# Nanobody variants against a DUF3783 domain-containing protein

The target is a DUF3783 domain-containing protein from Eubacteriales.

Target sequence: MAASREKVLYFEPQPSEQTAALKTVLVRMGVRIKNVEAVSAGQTVGFLLNRKGFEPTDETADAPSAPMMVLDGFTEKRLDILLREMKAYGVSVPYKAMVTEHNIGWTLSDLFTELVREHEAMHQ

Starting nanobody (VHH), numbered sequentially along the chain: QLQLVESGGGLVQAGGSMRLSCAASGSRGLSILGWHRQAPGKQRELVAAISGTKTYYDDSVKGRFTISRDNTKNTVYLQMNSLKVEDTAVYYCARLFVSLDYGIYWGQGTQVTVSS

The two are predicted to dock like this:
């Protein structure tokens, strides 16, 4: 299939100047985008990606307080290109994760919380 | 600030048991901690990982190895039972960051040698 297997779950509390730039980069690269709504912050990453074996839950959770990206289906080379293009377009999203078998079952809220904790630990 | 301090390796006979420990300063409950191993002439491979209460095991060690965590001591353990000669490797404690920006942070490694 010519359509990209690469997907990005994108959440933002509110649109900003960089929102259009980010979406331009993703469209240019053929990367599929799913915008996640605040009410879905209690859902698992797997459910939000429409992966088999992940069902919706009634769990609610605080929405992320800052923009975040969850990447699925990227090779190392394609990831490097994405990051370079984001920088070239002036886009900075500090909270980014790749989908793994370890985190696919985490809620979006829990994933964001750990991203913030890691960021704070690395920028003391 | 971030440090991984491994202990517990050594020589053991096949069929025996050994427990590795890793003191992981700066880690929190959802942090992903794990053990990787590198046998001579092979690439480093993930053996087991733990995040919160969720665990992962490579198929080659499932049922024989158990990863656990004591959050009060910021320490992760790998209990290795029914050891085989092919388990011989350098075992590395690792922190697997969720963030794409930081990757994997490694300990210095501890040798495990299983003799027949």
């Amino acid at each position: 299939m010519a359509a990209s297997r690469e997907k990005v779950l994108y959440f933002e509390p509110q649109p900003s100047e960089q929102t259009a730039a980010l979406k331009t980069v993703l469209v240019r690269m053929g990367v599929r985008i799913k915008n996640v709504e605040a009410v879905s912050a209690g859902q698992t990453v797997g459910f939000l990606l429409n992966r088999k074996g992940f069902e919706p839950t009634d769990e609610t959770a605080d929405a992320p307080s800052a923009p975040m990206m969850v990447l699925d289906g990227f090779t190392e080379k394609r990831l490097d290109i994405l990051l370079r293009e984001m920088k070239a377009y002036g886009v900075s999203v500090p909270y980014k994760a790749m989908v793994t078998e370890h985190n696919i079952g985490w809620t979006l809220s829990d994933l964001f919380t750990e991203l913030v904790r890691e960021h704070e630990a690395m920028h003391q | 600030q971030l440090q991984l301090v491994e202990s517990g390796g050594g020589l053991v006979q096949a069929g025996g048991s050994m427990r590795l420990s890793c003191a992981a300063s700066g880690s929190r409950g959802l942090s992903i901690l794990g053990w990787h191993r590198q046998a001579p002439g092979k690439q480093r491979e993930l053996v087991a990982a733990i995040s919160g209460t969720k665990t992962y095991y490579d198929d080659s060690v499932k049922g024989r190895f158990t990863i656990s965590r004591d959050n009060t001591k910021n320490t992760v353990y790998l209990q290795m039972n029914s050891l085989k000669v092919e388990d011989t490797a350098v075992y590395y404690c690792a922190r697997l960051f969720v963030s794409l920006d930081y990757g994997i942070y490694w300990g210095q490694g501890t040798q495990v040698t299983v003799s027949s």

Every structure and binding outcome here comes from prediction rather than measurement.

## CDR3 and CDR2

The first candidate makes R95K and Y102S in CDR3. Binder Arg95 grazes target Glu114 and Glu118, while binder Tyr102 lies against target Glu118, His119, Met122 and His123. Introduced into this binder, the pair is a predicted setback for binding. The complex cannot be modelled reliably, so loss of aromatic packing is only a possible cause. The starting design remains the parent sequence, the best so far and the base for further mutations.

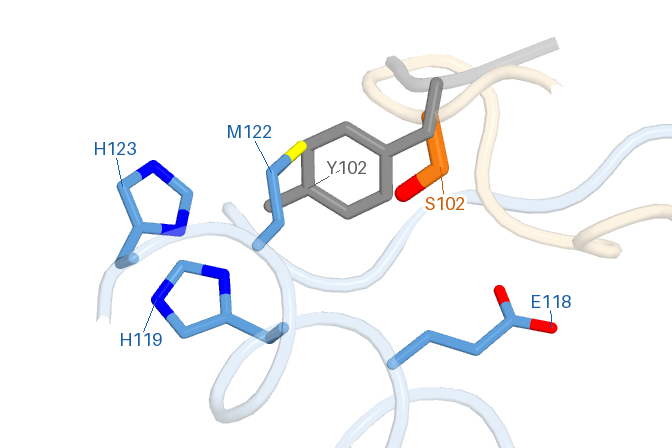
Y102S near target Glu118, His119, Met122 and His123, with the old side chain gray, the new one orange and target residues blue. These views use one predicted model apiece and draw its polar contacts as dashes; the text follows the consensus of the predictions, so the two can differ.

Next come K54Y in CDR2 and L100I in CDR3. Binder Lys54 just reaches target Trp106. Binder Leu100 sits among target Leu71, Leu79, Lys96, Ala97 and Met98, with a hydrogen bond between its backbone and that of Lys96. The modelled interface is far better than that of the parent sequence, and both mutations are carried forward.

Tyr54 rests against target Trp106 and Asp110, and hydrogen-bonds to Asp110 and the Thr107 backbone. Tyrosine seems suited to this patch because it offers both a ring for packing and a hydroxyl for polar partners. Ile100 keeps the backbone bond and trades target Leu71 for Leu83. Nearby, binder Val98 gains a backbone-to-backbone bond with target Met98, while binder Asp101 loses its salt bridge to target Lys96. Neither mutation can take sole credit.

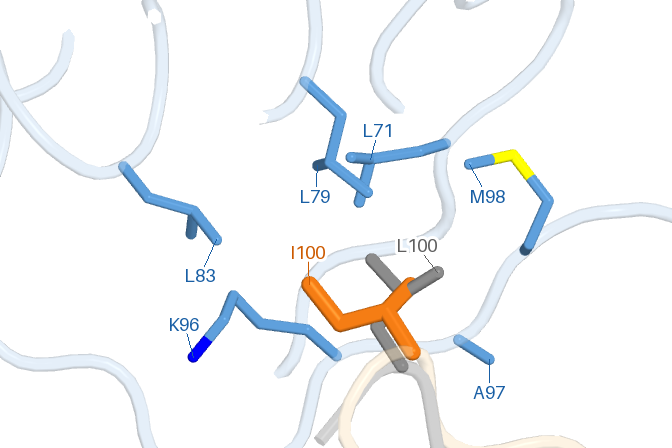
L100I among target Leu71, Leu79, Leu83, Lys96, Ala97 and Met98.

Y54F removes the hydroxyl from that tyrosine, and the accompanying S99E replaces a serine whose backbone bonds to target Glu118. After these mutations, the predicted affinity is much lower. No dependable structure emerges, but lost hydrogen bonding and repulsion between the new glutamate and Glu118 are both plausible causes.

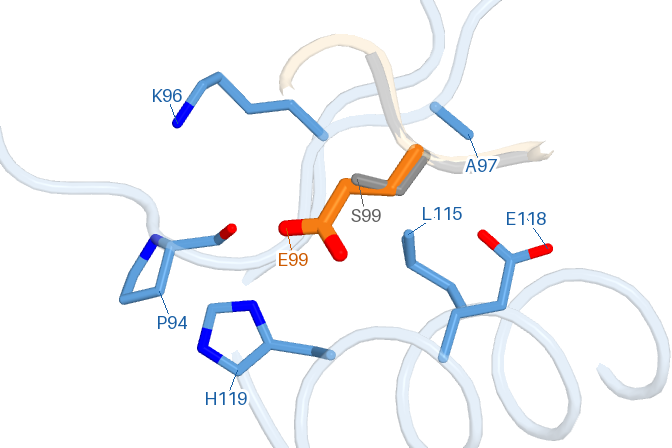
S99E beside target Lys96, Leu115, Glu118 and His119.

Y54G alone removes the whole side chain that meets target Trp106, Thr107 and Asp110. This is a large predicted setback. Gly54 makes no lasting contact, and the backbone bond from binder Val98 to target Met98 disappears. The salt bridge from binder Asp101 returns but does not appear to compensate. The tyrosine side chain thus seems to be a major anchor.

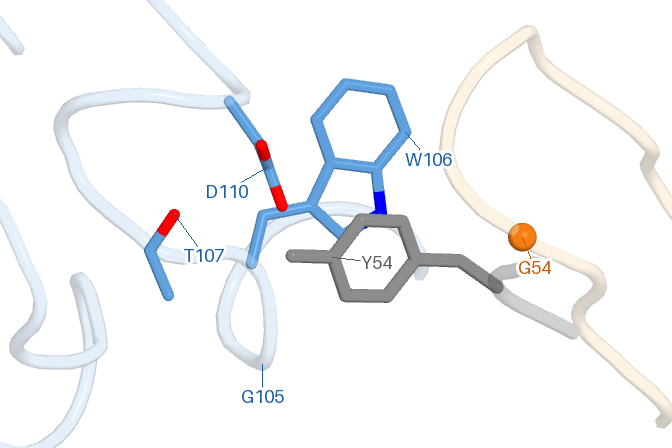
Y54G beside target Gly105, Trp106, Thr107 and Asp110.

G52L adds a side chain to a CDR2 glycine that has no consistent contact with the target. The interface is predicted to be better, and Leu52 joins the parent sequence. It only brushes target Arg117, so the contacts do little to explain the gain.

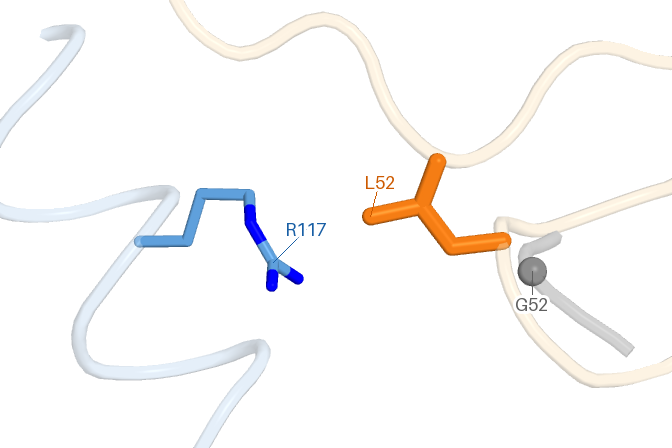
G52L next to target Arg117.

## CDR1 and its neighbouring loops

R28I, in CDR1, is paired with Y54G. Binder Arg28 lightly touches target Ala121, and Tyr54 holds the patch around target Trp106. After both mutations, the expected affinity is much lower. The binder shifts, with Ile28 grazing target Glu114, Gly54 finding no steady partner and binder Ile32 leaving target Trp106 and Glu114. Y54G was already costly alone, so this candidate says little about R28I.

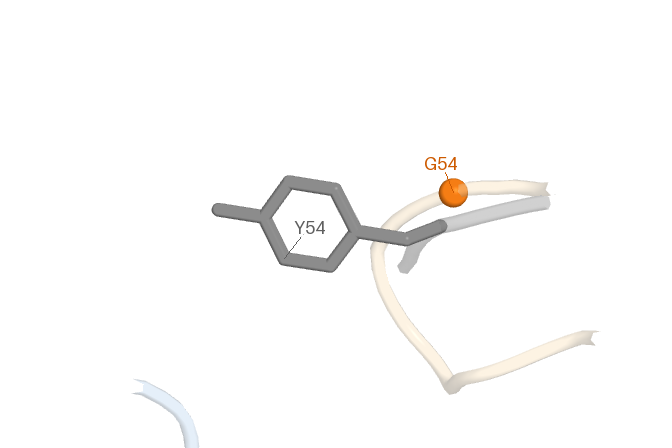
Y54G, with the old binder laid onto the new pose.

Y54M puts a flexible, nonpolar chain in place of the ring and hydroxyl that engage target Trp106, Thr107 and Asp110. In this binder, it is a large predicted setback. Met54 still lies against Trp106, but both hydrogen bonds are gone, as is the backbone bond between binder Val98 and target Met98. Hydrophobic contact alone appears insufficient here.

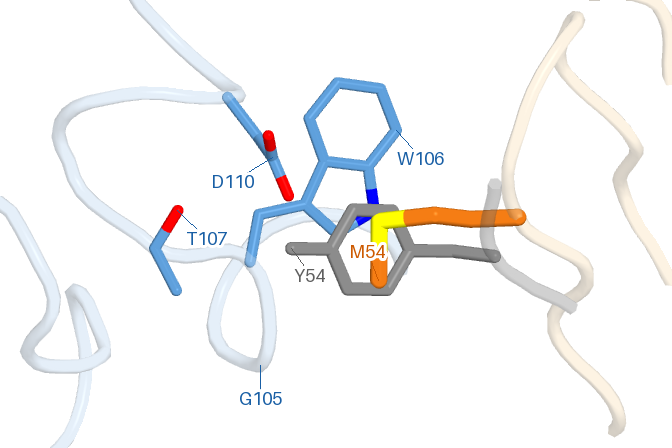
Y54M with target Gly105, Trp106, Thr107 and Asp110.

R28I now appears by itself, replacing the arginine that skims target Ala121. The computed interface is far worse than that of the parent sequence. Ile28 scarcely reaches target Arg117, and the binder shifts again: its Ile32 leaves target Trp106 and Glu114, and its Leu46 leaves target Glu101. Isoleucine may alter how CDR1 sits, which would let a residue with little direct contact affect the whole interface.

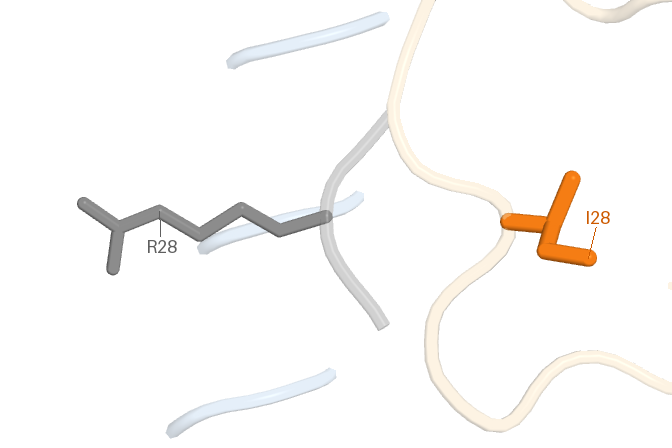
R28I, with the old binder superimposed on the new pose.

R28S and R95Y replace two binder arginines that make glancing contact with target Ala121 and Glu114, respectively. Afterwards, the predicted affinity is much lower. Both new residues hydrogen-bond to target Glu114 and Arg117, and Tyr95 also bonds to target Glu118. However, the binder moves, and its Leu46 loses target Glu101 and His102. The new bonds may come at the expense of a better overall fit.

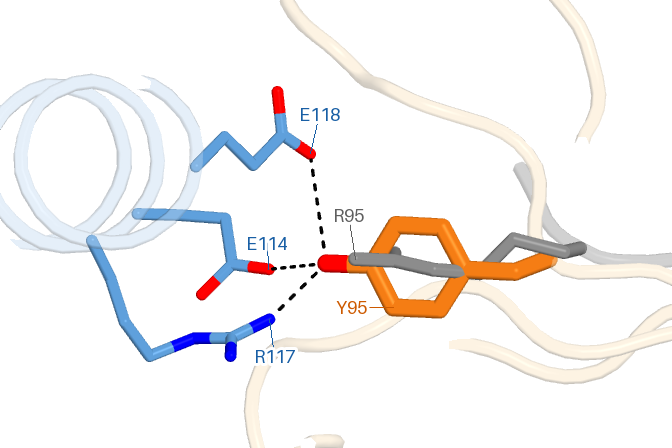
R95Y near target Glu114, Arg117 and Glu118.

## The target's Glu101 loop and C-terminal helix

Y56F and Y102S alter two binder tyrosines. Tyr56 lies against target Glu101 and His102 and hydrogen-bonds to the glutamate, while Tyr102 rests on target Met122. Together they are a large predicted setback. There is no trustworthy structure to show whether the missing hydroxyl at 56 or the missing ring at 102 matters more.

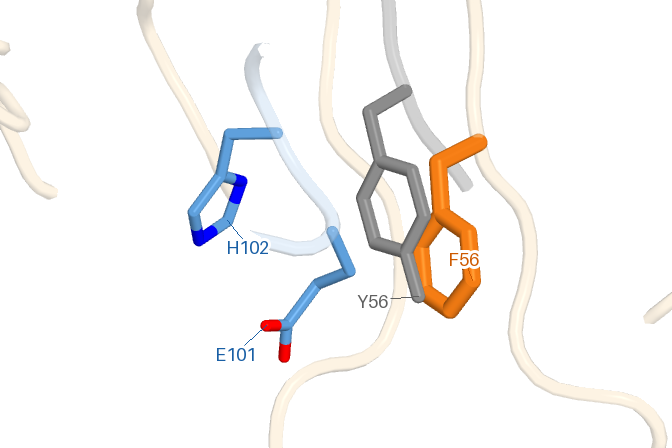
Y56F beside target Glu101 and His102.

R28Q and T53V change two peripheral binder residues: Arg28 grazes target Ala121, and Thr53 grazes target Asp110. The modelled interface is better, and both mutations enter the parent sequence. Gln28 and Val53 keep the same faint contacts, while binder Leu30 gains packing against target Glu118. A subtle adjustment of the loops is possible, but the contacts do not reveal which mutation helps.

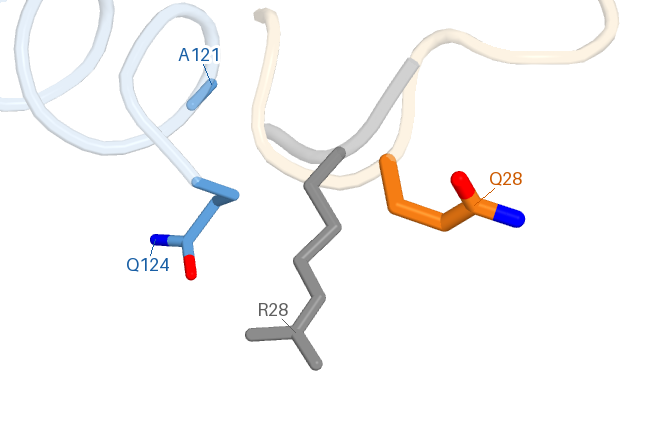
R28Q near target Ala121 and Gln124.

L30Y and Y54W enlarge two binder side chains. Leu30 lies along target Glu118, Ala121 and Met122, and Tyr54 bonds to target Thr107 and Asp110. After these mutations, the computed affinity is much lower. Tyr30 only skims target Glu114 and Arg117, while Trp54 meets target His102 and makes neither of the tyrosine's bonds. One or both larger rings may fit poorly in the original sites.

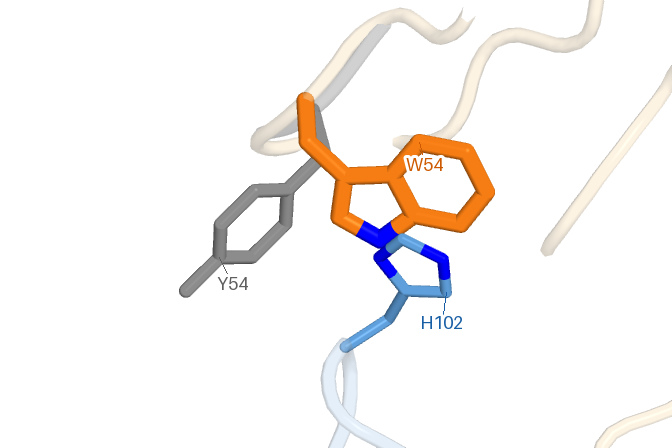
Y54W near target His102, with the old binder laid onto the new pose.

S31K replaces a CDR1 serine that hydrogen-bonds to target Glu114. It is a predicted setback for binding. Lys31 finds no stable partner despite the nearby negative charge, and binder Leu30 loses its packing along the target helix. Lysine is probably too long to reproduce the serine's close bond.

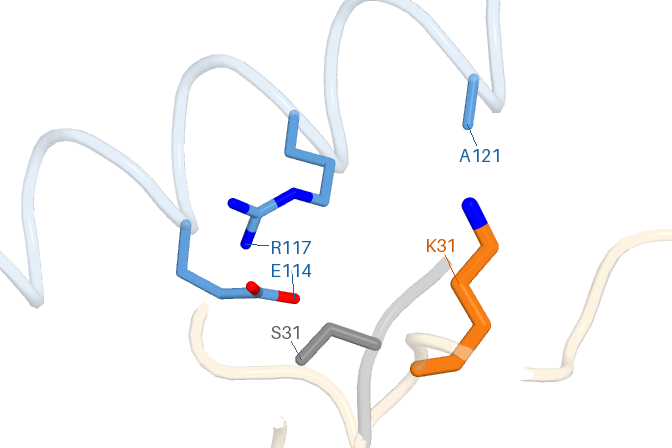
S31K with target Glu114, Arg117 and Ala121.

## Aromatic and aliphatic contacts across the site

Y54L and I100M change the tyrosine beside target Trp106 and the isoleucine lodged against target Leu79, Leu83 and the Lys96 to Met98 strand. The predicted interface is far worse than that of the parent sequence. The binder cannot be placed with confidence. Leucine's lack of a hydroxyl fits earlier results at 54, but the effect of Met100 cannot be separated.

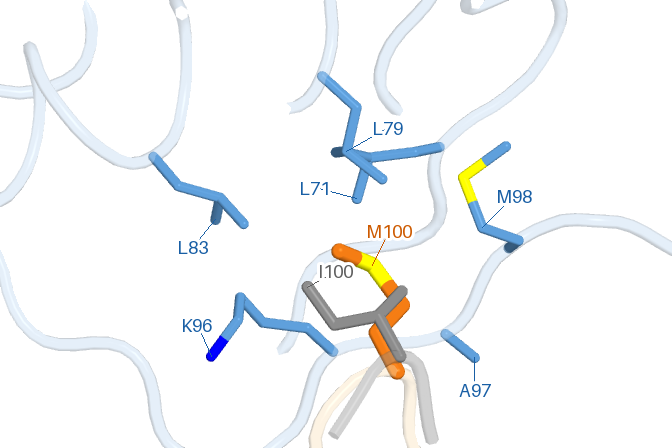
I100M among target Leu71, Leu79, Leu83, Lys96, Ala97 and Met98.

Y54F and Y56L replace two CDR2 tyrosines, the first bonded to target Thr107 and Asp110, the second to target Glu101. With both mutations, the expected affinity is much lower. Phe54 lies against target His102 and Trp106, while Leu56 hardly reaches target Glu101 and His102. Neither side chain can hydrogen-bond, which probably suits this polar surface poorly.

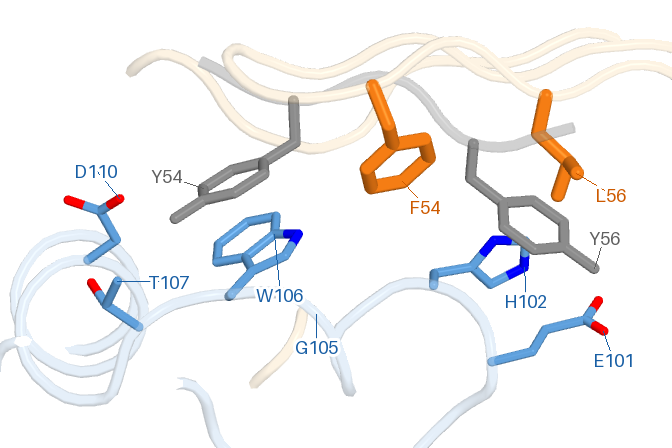
Y54F and Y56L with target Glu101, His102, Trp106, Thr107 and Asp110.

F97Y and Y102V are both in CDR3, where Phe97 contacts target Glu118 and Met122, and Tyr102 shares that methionine. The pair is a predicted setback. Val102 still reaches Met122, but Tyr97 retains only Glu118, and binder Leu30 loses its helix contacts. Poorer nonpolar coverage of the helix may be responsible.

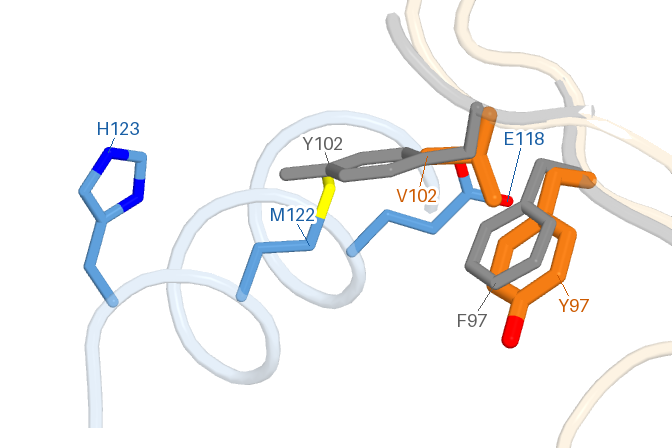
F97Y and Y102V near target Glu118, Met122 and His123.

I32L is combined with Y54F. Binder Ile32 touches target His102, Trp106 and Glu114, and Tyr54 bonds to target Thr107 and Asp110. The modelled interface is far worse than that of the parent sequence. Both new side chains pack only against Trp106. A bond from the Leu32 backbone to Glu114 and a salt bridge from binder Arg95 to target Glu118 appear, but seemingly cannot offset the lost packing and tyrosine bonds.

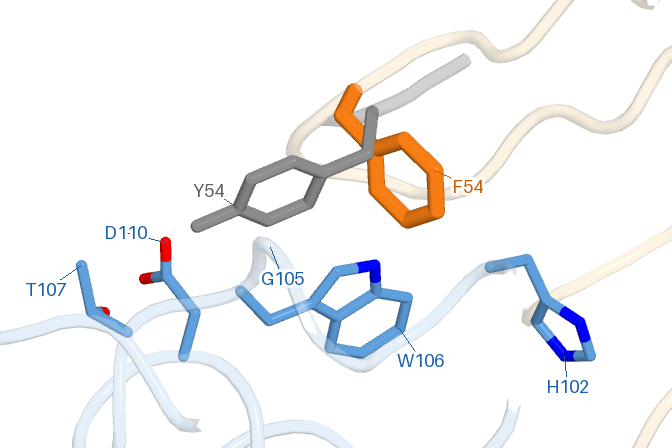
Y54F beside target His102, Trp106, Thr107 and Asp110.

Y54W and I100E replace the tyrosine at target Trp106 and Asp110 and the isoleucine at target Leu79 and Leu83. After these mutations, the predicted affinity is much lower. No reliable arrangement is found. Tryptophan probably cannot reproduce the tyrosine's bonds, and burying a charge among leucines is usually costly.

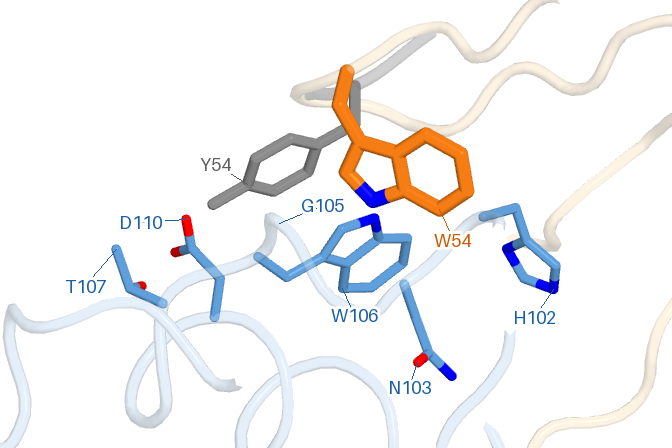
Y54W near target His102, Trp106, Thr107 and Asp110, with the variant laid onto the earlier design's pose.

## The whole interface

The best design carries R28Q, G52L, T53V, K54Y and L100I. It is predicted to bind far better than the starting nanobody, and its interface is modelled with confidence.

Final sequence: QLQLVESGGGLVQAGGSMRLSCAASGSQGLSILGWHRQAPGKQRELVAAISLVYTYYDDSVKGRFTISRDNTKNTVYLQMNSLKVEDTAVYYCARLFVSIDYGIYWGQGTQVTVSS

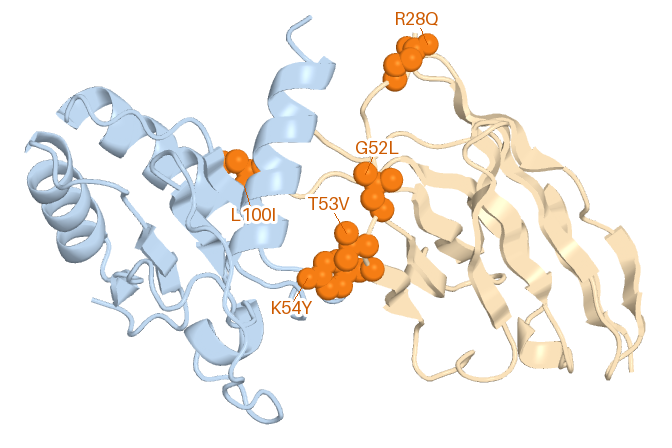
The final complex, with the target pale blue, the binder pale orange and side chains that differ from the start as orange spheres.

The predictions most clearly favor tyrosine at binder position 54, where it covers target Trp106 and hydrogen-bonds to Thr107 and Asp110. Elsewhere in CDR2, they favor leucine at 52, which rests against target Arg117 in the final model. The best design also keeps Tyr56 bonded to target Glu101, although that position changes only in paired mutations.

In CDR3, the favored arrangement has branched nonpolar residues, Val98 and Ile100, pairing their backbones with target Met98 and Lys96. Val98 packs against target Trp106, Leu111 and Leu115, and Ile100 against target Leu79 and Leu83. Binder Leu30, Phe97 and Tyr102 supply nonpolar surface around target Met122, and binder Ile32 spans target His102, Trp106 and Glu114. These preferences rest on modelled contacts and, at most, paired mutations. A single mutation supports keeping small, polar Ser31 beside target Glu114, while binder Gln28 and Val53 are favored as a pair.

The predictions argue against replacing Tyr54, placing isoleucine at 28 or lysine at 31 and, less certainly, putting glutamate at 99 or 100. They also give little reason to pursue extra salt bridges or hydrogen bonds when these come with the loss of established contacts.